Side-chain replacements in a minibinder against a Mop domain-containing protein

The target is a Mop domain-containing protein.

Target sequence: MPLSIRNQLPGTVTAITPGEAMATVKVGLAGGHDLTAAITREAVEDLALAPGSEVRALVKSTEVSLATAPVTGLSIRNQLPGTVTGIATGNAMTTVRIKVPGGDLTSAITTDAATDLALSPGTSVVALIKSTEIALATP

Starting binder sequence: SNPMRRRARRYVEEVIRLIQRGEPYDPEGRRMLAAARRSPEMADHQIAALEEEIGRGRFTDDQRDLIFDVLEHLMWIKMDHQKADAQ

A model of the two together, with the target as the first chain:
């Protein structure tokens, strides 16, 4: 069984902005939300990405942060509204399952953070994901 | 209990050893998870043991990612036990 990357959101490339070594790729999700991924130009070329390409956006659970209200003044580009659907609490770490536009996400945060945010099933949250923490794969 | 806690730690230590050696750990991981599915107490003890190993900071970034993936599987099993208890 594969024991790596559990968050995979299907989407469609809507725009690519190339730089010298890196590119930003916008990915449209179901429900009208977008994600922005910052990947290498080599990755864009190797995957043959273009507007219209179908992709899966991949992000590790430890790279999904949570807020309980919209946050301003952050450079974090990807902010997905969602609802907590499940929580498993360890002594140090807590795993939170969230329904978001386009699918389900899992966030792995410290138990102190989960407690401070008063998370429970039904809590409204915003999932925060840096563009540099999103990988893209083709179907 | 002490015997179950020791068994849980043995599962965790074997999986970690394989990860650190870069060896295939999937069969051992499945055995560990199967034990956790049979017993909520085993799942809790495995989670505690794995958290202790993560906190020691002995891993490369790639190894730590794999260990977090194992922890996430255990957390899903714990969620499943919680649903069964609520019925």

Every structure and outcome here is a computed prediction, with nothing measured in a laboratory.

1. The starting design is the first incumbent, the design to beat. E51Y is computed against it, and the outcome is strongly negative for binding. E51, on helix 3 of the binder, lies against the target loop G90, N91 and A92 and hydrogen-bonds to the backbone of N91, A92 and M93. A carboxylate suits such a loop because it can accept hydrogen bonds from several backbone NH groups at once. Tyrosine probably cannot reproduce that arrangement, and its ring needs more room, but the variant has no reliable bound structure in which to check this.

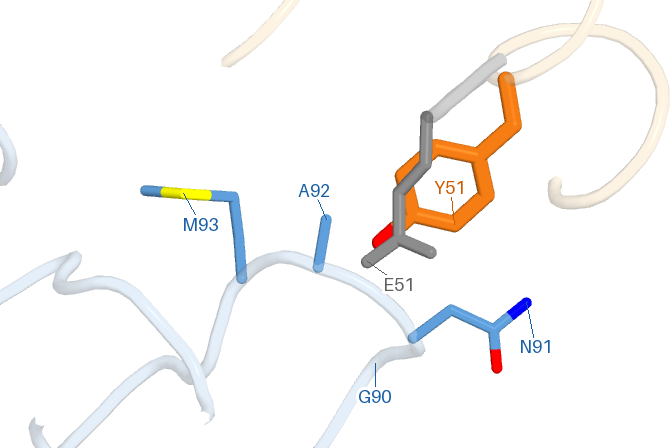
E51Y beside target G90, N91, A92 and M93, with the old side chain in gray, the new one in orange and target residues in blue. These views use one predicted model apiece and draw its polar contacts as dashes; the text goes by what most predictions agree on, which may be fewer bonds.

2. Swap in E51D and the design ends up a weaker predicted binder than the incumbent. Aspartate keeps the charge but is one methylene shorter. It only grazes target N91 and A92, and the backbone hydrogen bonds are gone. Negative charge alone therefore seems insufficient: the side chain must also carry it all the way to the loop. E51 stays.

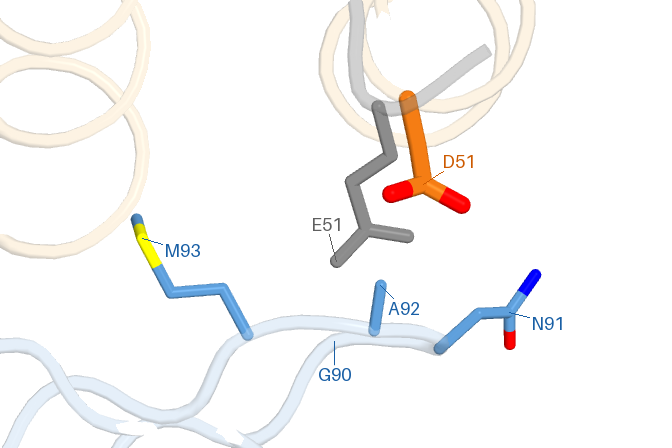
E51D next to the target stretch from G90 to M93.

3. M79Q may render the binder less potent at binding the target than the incumbent, according to the prediction. M79, on binder helix 4, rests on target strand residues G86, I87, A88 and T95. Glutamine has similar length but ends in a polar amide, which is costly to take out of water unless it finds hydrogen-bond partners. That is a plausible reason for the loss, although the placement of Q79 is uncertain.

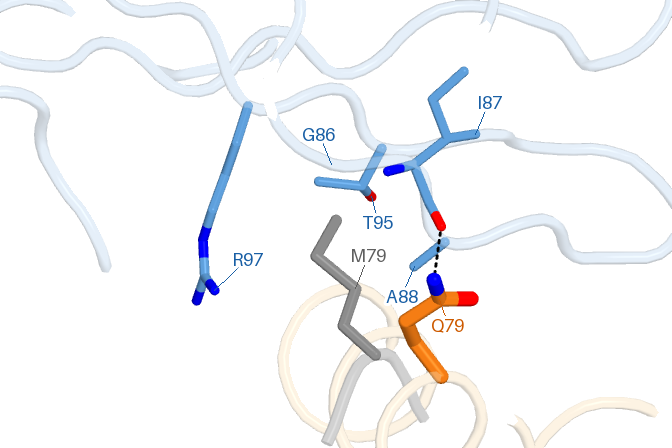
M79Q with target G86, I87, A88, T95 and R97.

4. Once Q82I is made, binding is expected to decrease relative to the incumbent. Q82 sits a turn further along helix 4 and only brushes target I87 and A88. Those nonpolar neighbours do not guarantee that a nonpolar replacement helps. Isoleucine gives up side-chain hydrogen bonding and adds bulk near the backbone, but with so light an original contact and no dependable model of the variant complex, the cause remains open.

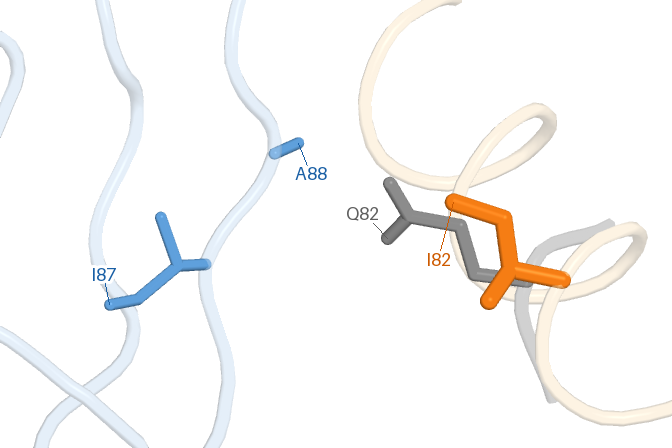
Q82I near target I87 and A88.

5. The status of E72A is predicted affinity diminished versus the incumbent. E72, in the middle of helix 4, lies against target R6 and hydrogen-bonds to target S61. The variant cannot be placed with confidence, but a methyl group has neither the reach nor the acceptor atoms of glutamate. Alanine favors helices, so lost contacts are a likelier explanation than a damaged fold.

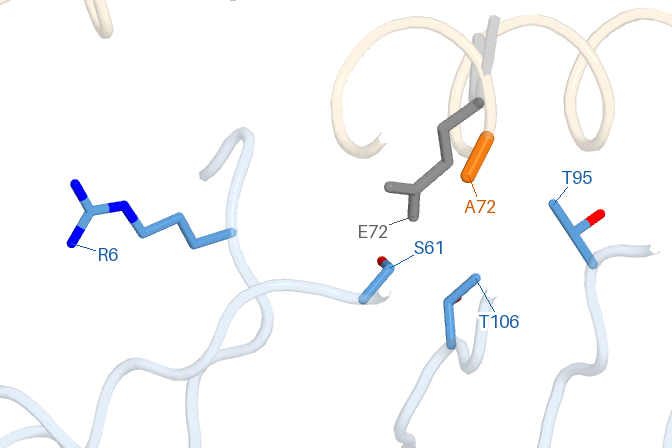
E72A among target R6, S61, T95 and T106.

6. Computed against the incumbent, E72P comes out strongly negative for binding. Like alanine, proline cannot supply the hydrogen bond to target S61. It also lacks a backbone NH and tends to kink a helix. No trustworthy complex emerges, but distortion of helix 4, which carries most of the binder's contacts, would account for the heavier loss.

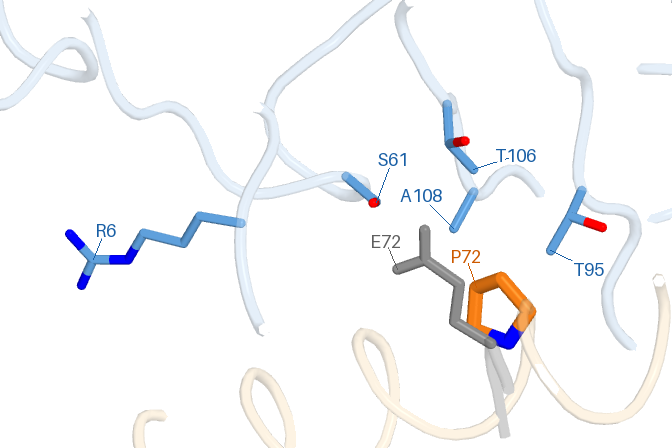
E72P with target R6, S61, T95, T106 and A108.

7. Swap in L33I and the design is predicted to bind much like the incumbent. L33, on binder helix 2, just reaches target M1, and isoleucine settles against it more fully. A closer contact with the end of a chain, which is often mobile, may be worth little. The replacement is not kept.

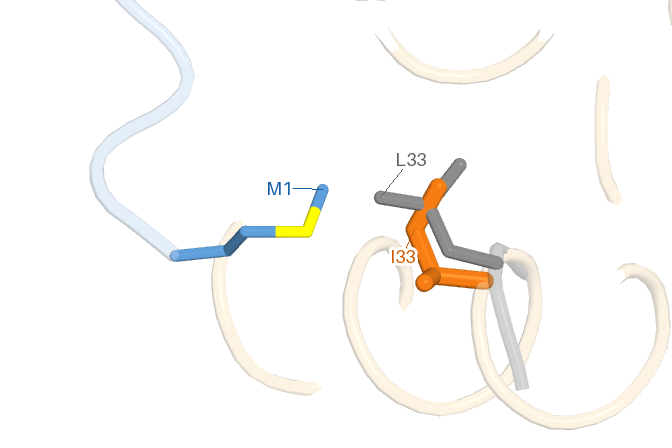
L33I beside target M1.

8. By the prediction, I67A may make the binder more potent at binding the target than the incumbent. Position 67 is on helix 4, but neither isoleucine nor alanine holds a persistent contact with the target, so the contacts do not explain the gain. An indirect effect on the helix or its seating within the binder is possible. I67A is carried forward in the new incumbent.

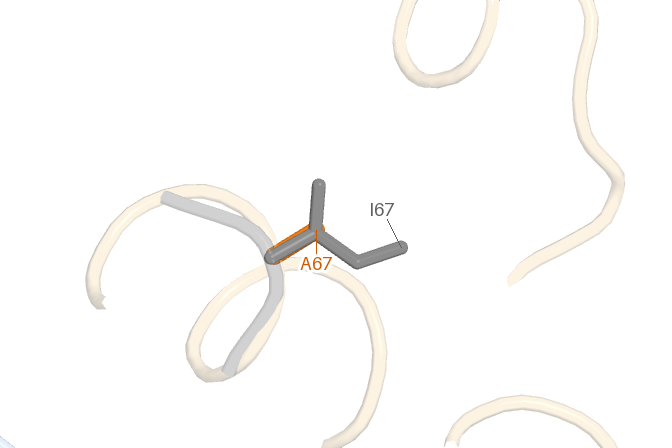
I67A on the binder, with no target residue near enough to be drawn.

9. With L71R in place, binding is expected to fall sharply relative to the incumbent. L71, on helix 4, makes a hydrophobic contact with target M93. Arginine brings a longer, charged side chain to that spot, where it probably fits poorly and loses favorable contact with water. This is an inference, since the modelling does not settle on a bound arrangement.

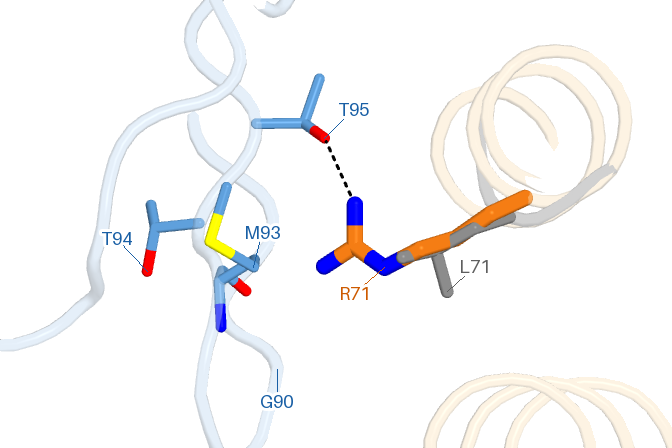
L71R with target G90, M93, T94 and T95.

10. The status of D26E is predicted affinity greatly improved over the incumbent. In the incumbent, D26 on helix 2 only skims target P2 and L3, whereas E26 rests against both. The charge is unchanged, so the gain likely comes from the extra methylene, which adds reach and nonpolar surface. A hydrogen bond from binder D69 to target S4 is lost, evidently at a tolerable cost. The incumbent becomes D26E+I67A.

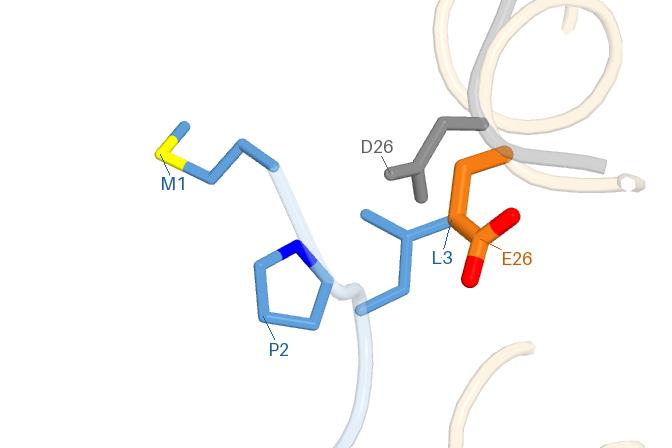
D26E alongside target M1, P2 and L3.

11. W76L is computed against the incumbent, and the outcome is positive for binding. W76, on helix 4, has only glancing contact with target T95, R97 and T106, and leucine is similarly light on I5, R97 and T106. The informative changes are elsewhere: binder E72 gains hydrogen bonds to target T95 and T106, and binder D69 meets target I5, although binder D65 loses its packing against target K60. Removing the bulky indole may let neighbouring residues seat better. The incumbent is now D26E+I67A+W76L.

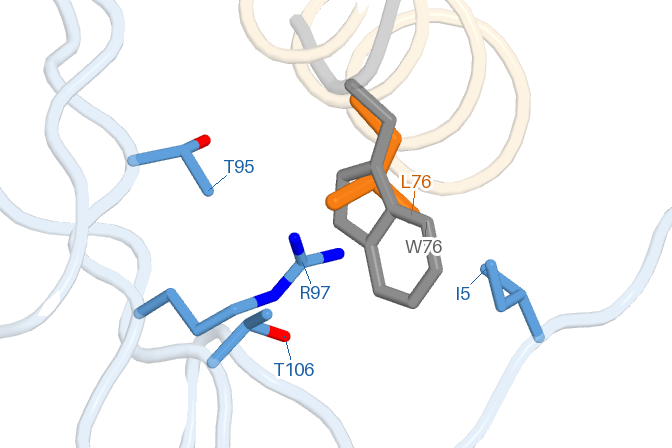
W76L with target I5, T95, R97 and T106.

12. Swap in M75L and the design ends up a far weaker predicted binder than the incumbent. M75, on helix 4, lies across target A88, T89, T94 and T95, and leucine exchanges T89 for M93. Binder L76 gains contact with target T95, but E72 loses its hydrogen bonds to T95 and T106, and D69 loses target I5. These are the very contacts gained in the previous round. The forked shape of leucine may shift how the helix sits, so that a conservative replacement has effects beyond its own site.

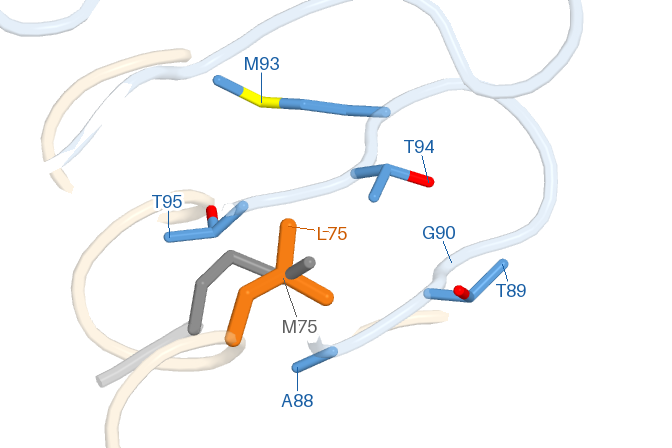
M75L amid target A88, T89, G90, M93, T94 and T95.

13. M79V is predicted to leave the binder much less potent at binding the target than the incumbent. M79 here spans target G86, I87, A88, T95 and R97. Valine is nonpolar but short and branched near the backbone, and it probably cannot cover that surface, though its bound position is unresolved. Together with M79Q, this suggests that the site needs both length and nonpolar character.

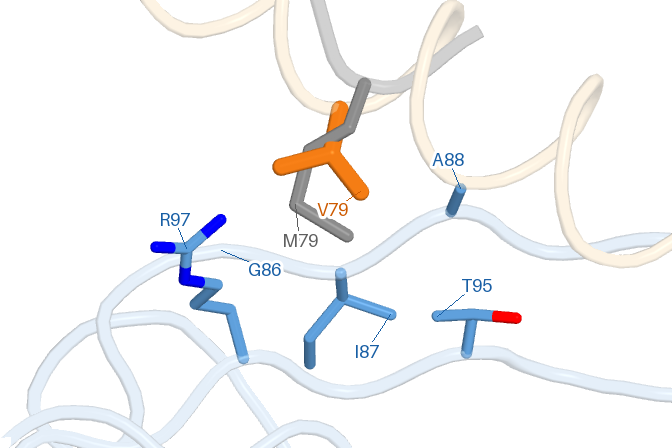
M79V facing target G86, I87, A88, T95 and R97.

14. Once F68L is made, binding is expected to stay about level with the incumbent. F68, on helix 4, leans on target T62 and M93, while leucine keeps only a faint contact with T62. The ring's contacts thus appear to contribute little net benefit, a reminder that a residue can sit in an interface without being essential to it. The incumbent keeps F68.

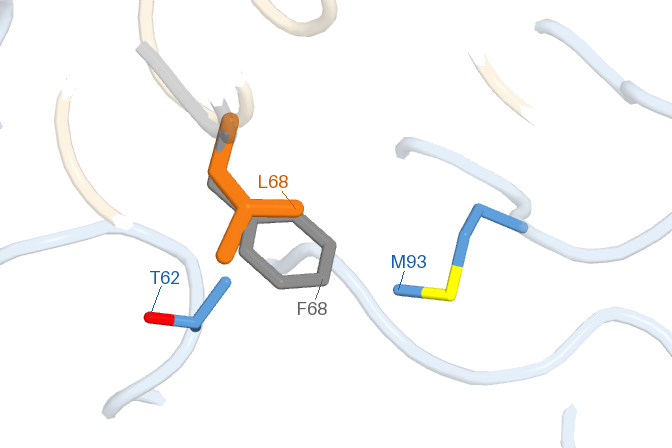
F68L near target T62 and M93.

15. The status of E72N is predicted affinity diminished versus the incumbent. Asparagine preserves the contact with target I5 but loses the hydrogen bonds to S61, T95 and T106. A new contact between binder M79 and target V96 does not make up for this. The shorter, neutral amide seems unable to engage the hydroxyl-bearing residues that glutamate reaches, which agrees with the alanine and proline results.

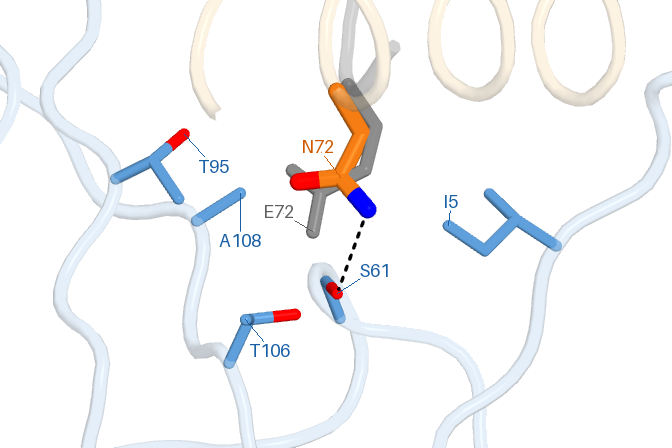
E72N among target I5, S61, T95, T106 and A108.

16. Computed against the incumbent, M75F is essentially flat for binding. Phenylalanine retains target A88, T89 and T95, gives up T94 and adds G90 and M93, while binder E51 loses its packing on target N91. Unlike leucine, it leaves the hydrogen bonds of E72 intact. Reach and shape therefore seem to matter more at this position than nonpolar character alone. M75 stays.

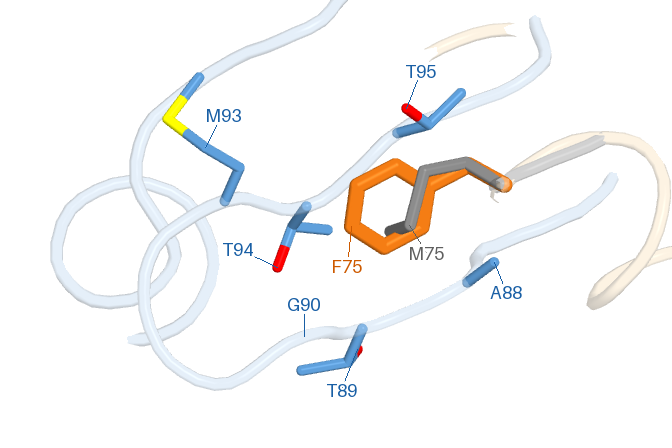
M75F with target A88, T89, G90, M93, T94 and T95.

The best design overall is D26E+I67A+W76L. It is predicted to bind far better than the starting design, and its interface is modelled with confidence.

Final binder sequence: SNPMRRRARRYVEEVIRLIQRGEPYEPEGRRMLAAARRSPEMADHQIAALEEEIGRGRFTDDQRDLAFDVLEHLMLIKMDHQKADAQ

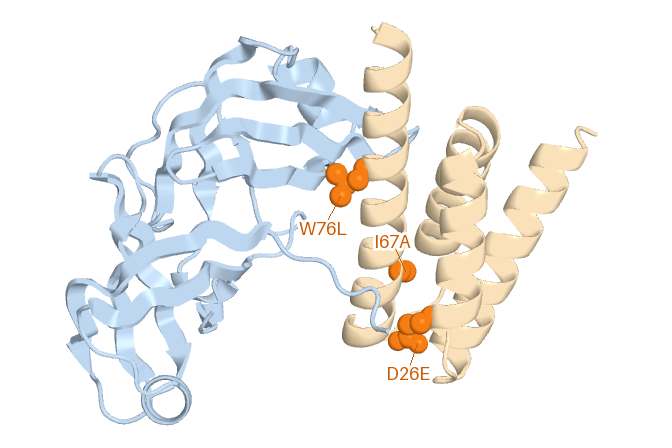
The whole final complex, with the target in pale blue, the binder in pale orange and the side chains of D26E+I67A+W76L as orange spheres.

Against this target, the predictions favor long acidic side chains at three binder positions. E51 hydrogen-bonds to the backbone of target N91, A92 and M93, E72 engages target S61, T95 and T106, and E26 lies against target P2 and L3. Shorter side chains fare worse at each.

They also favor a nonpolar face on binder helix 4: leucine at 71 against target M93, methionine or phenylalanine at 75 over target A88, T89 and T95, and methionine at 79 across the target strands. Glutamine is preferred to isoleucine at 82, where it hydrogen-bonds to the backbone of target I87 in the final model. Smaller residues are favored at 76 and 67, leucine and alanine respectively, probably for indirect reasons, while 33 and 68 tolerate the nonpolar alternatives tried.

What the predictions disfavor in the binder is tyrosine at 51, arginine at 71, proline in the middle of helix 4, leucine at 75, and a polar or short side chain at 79.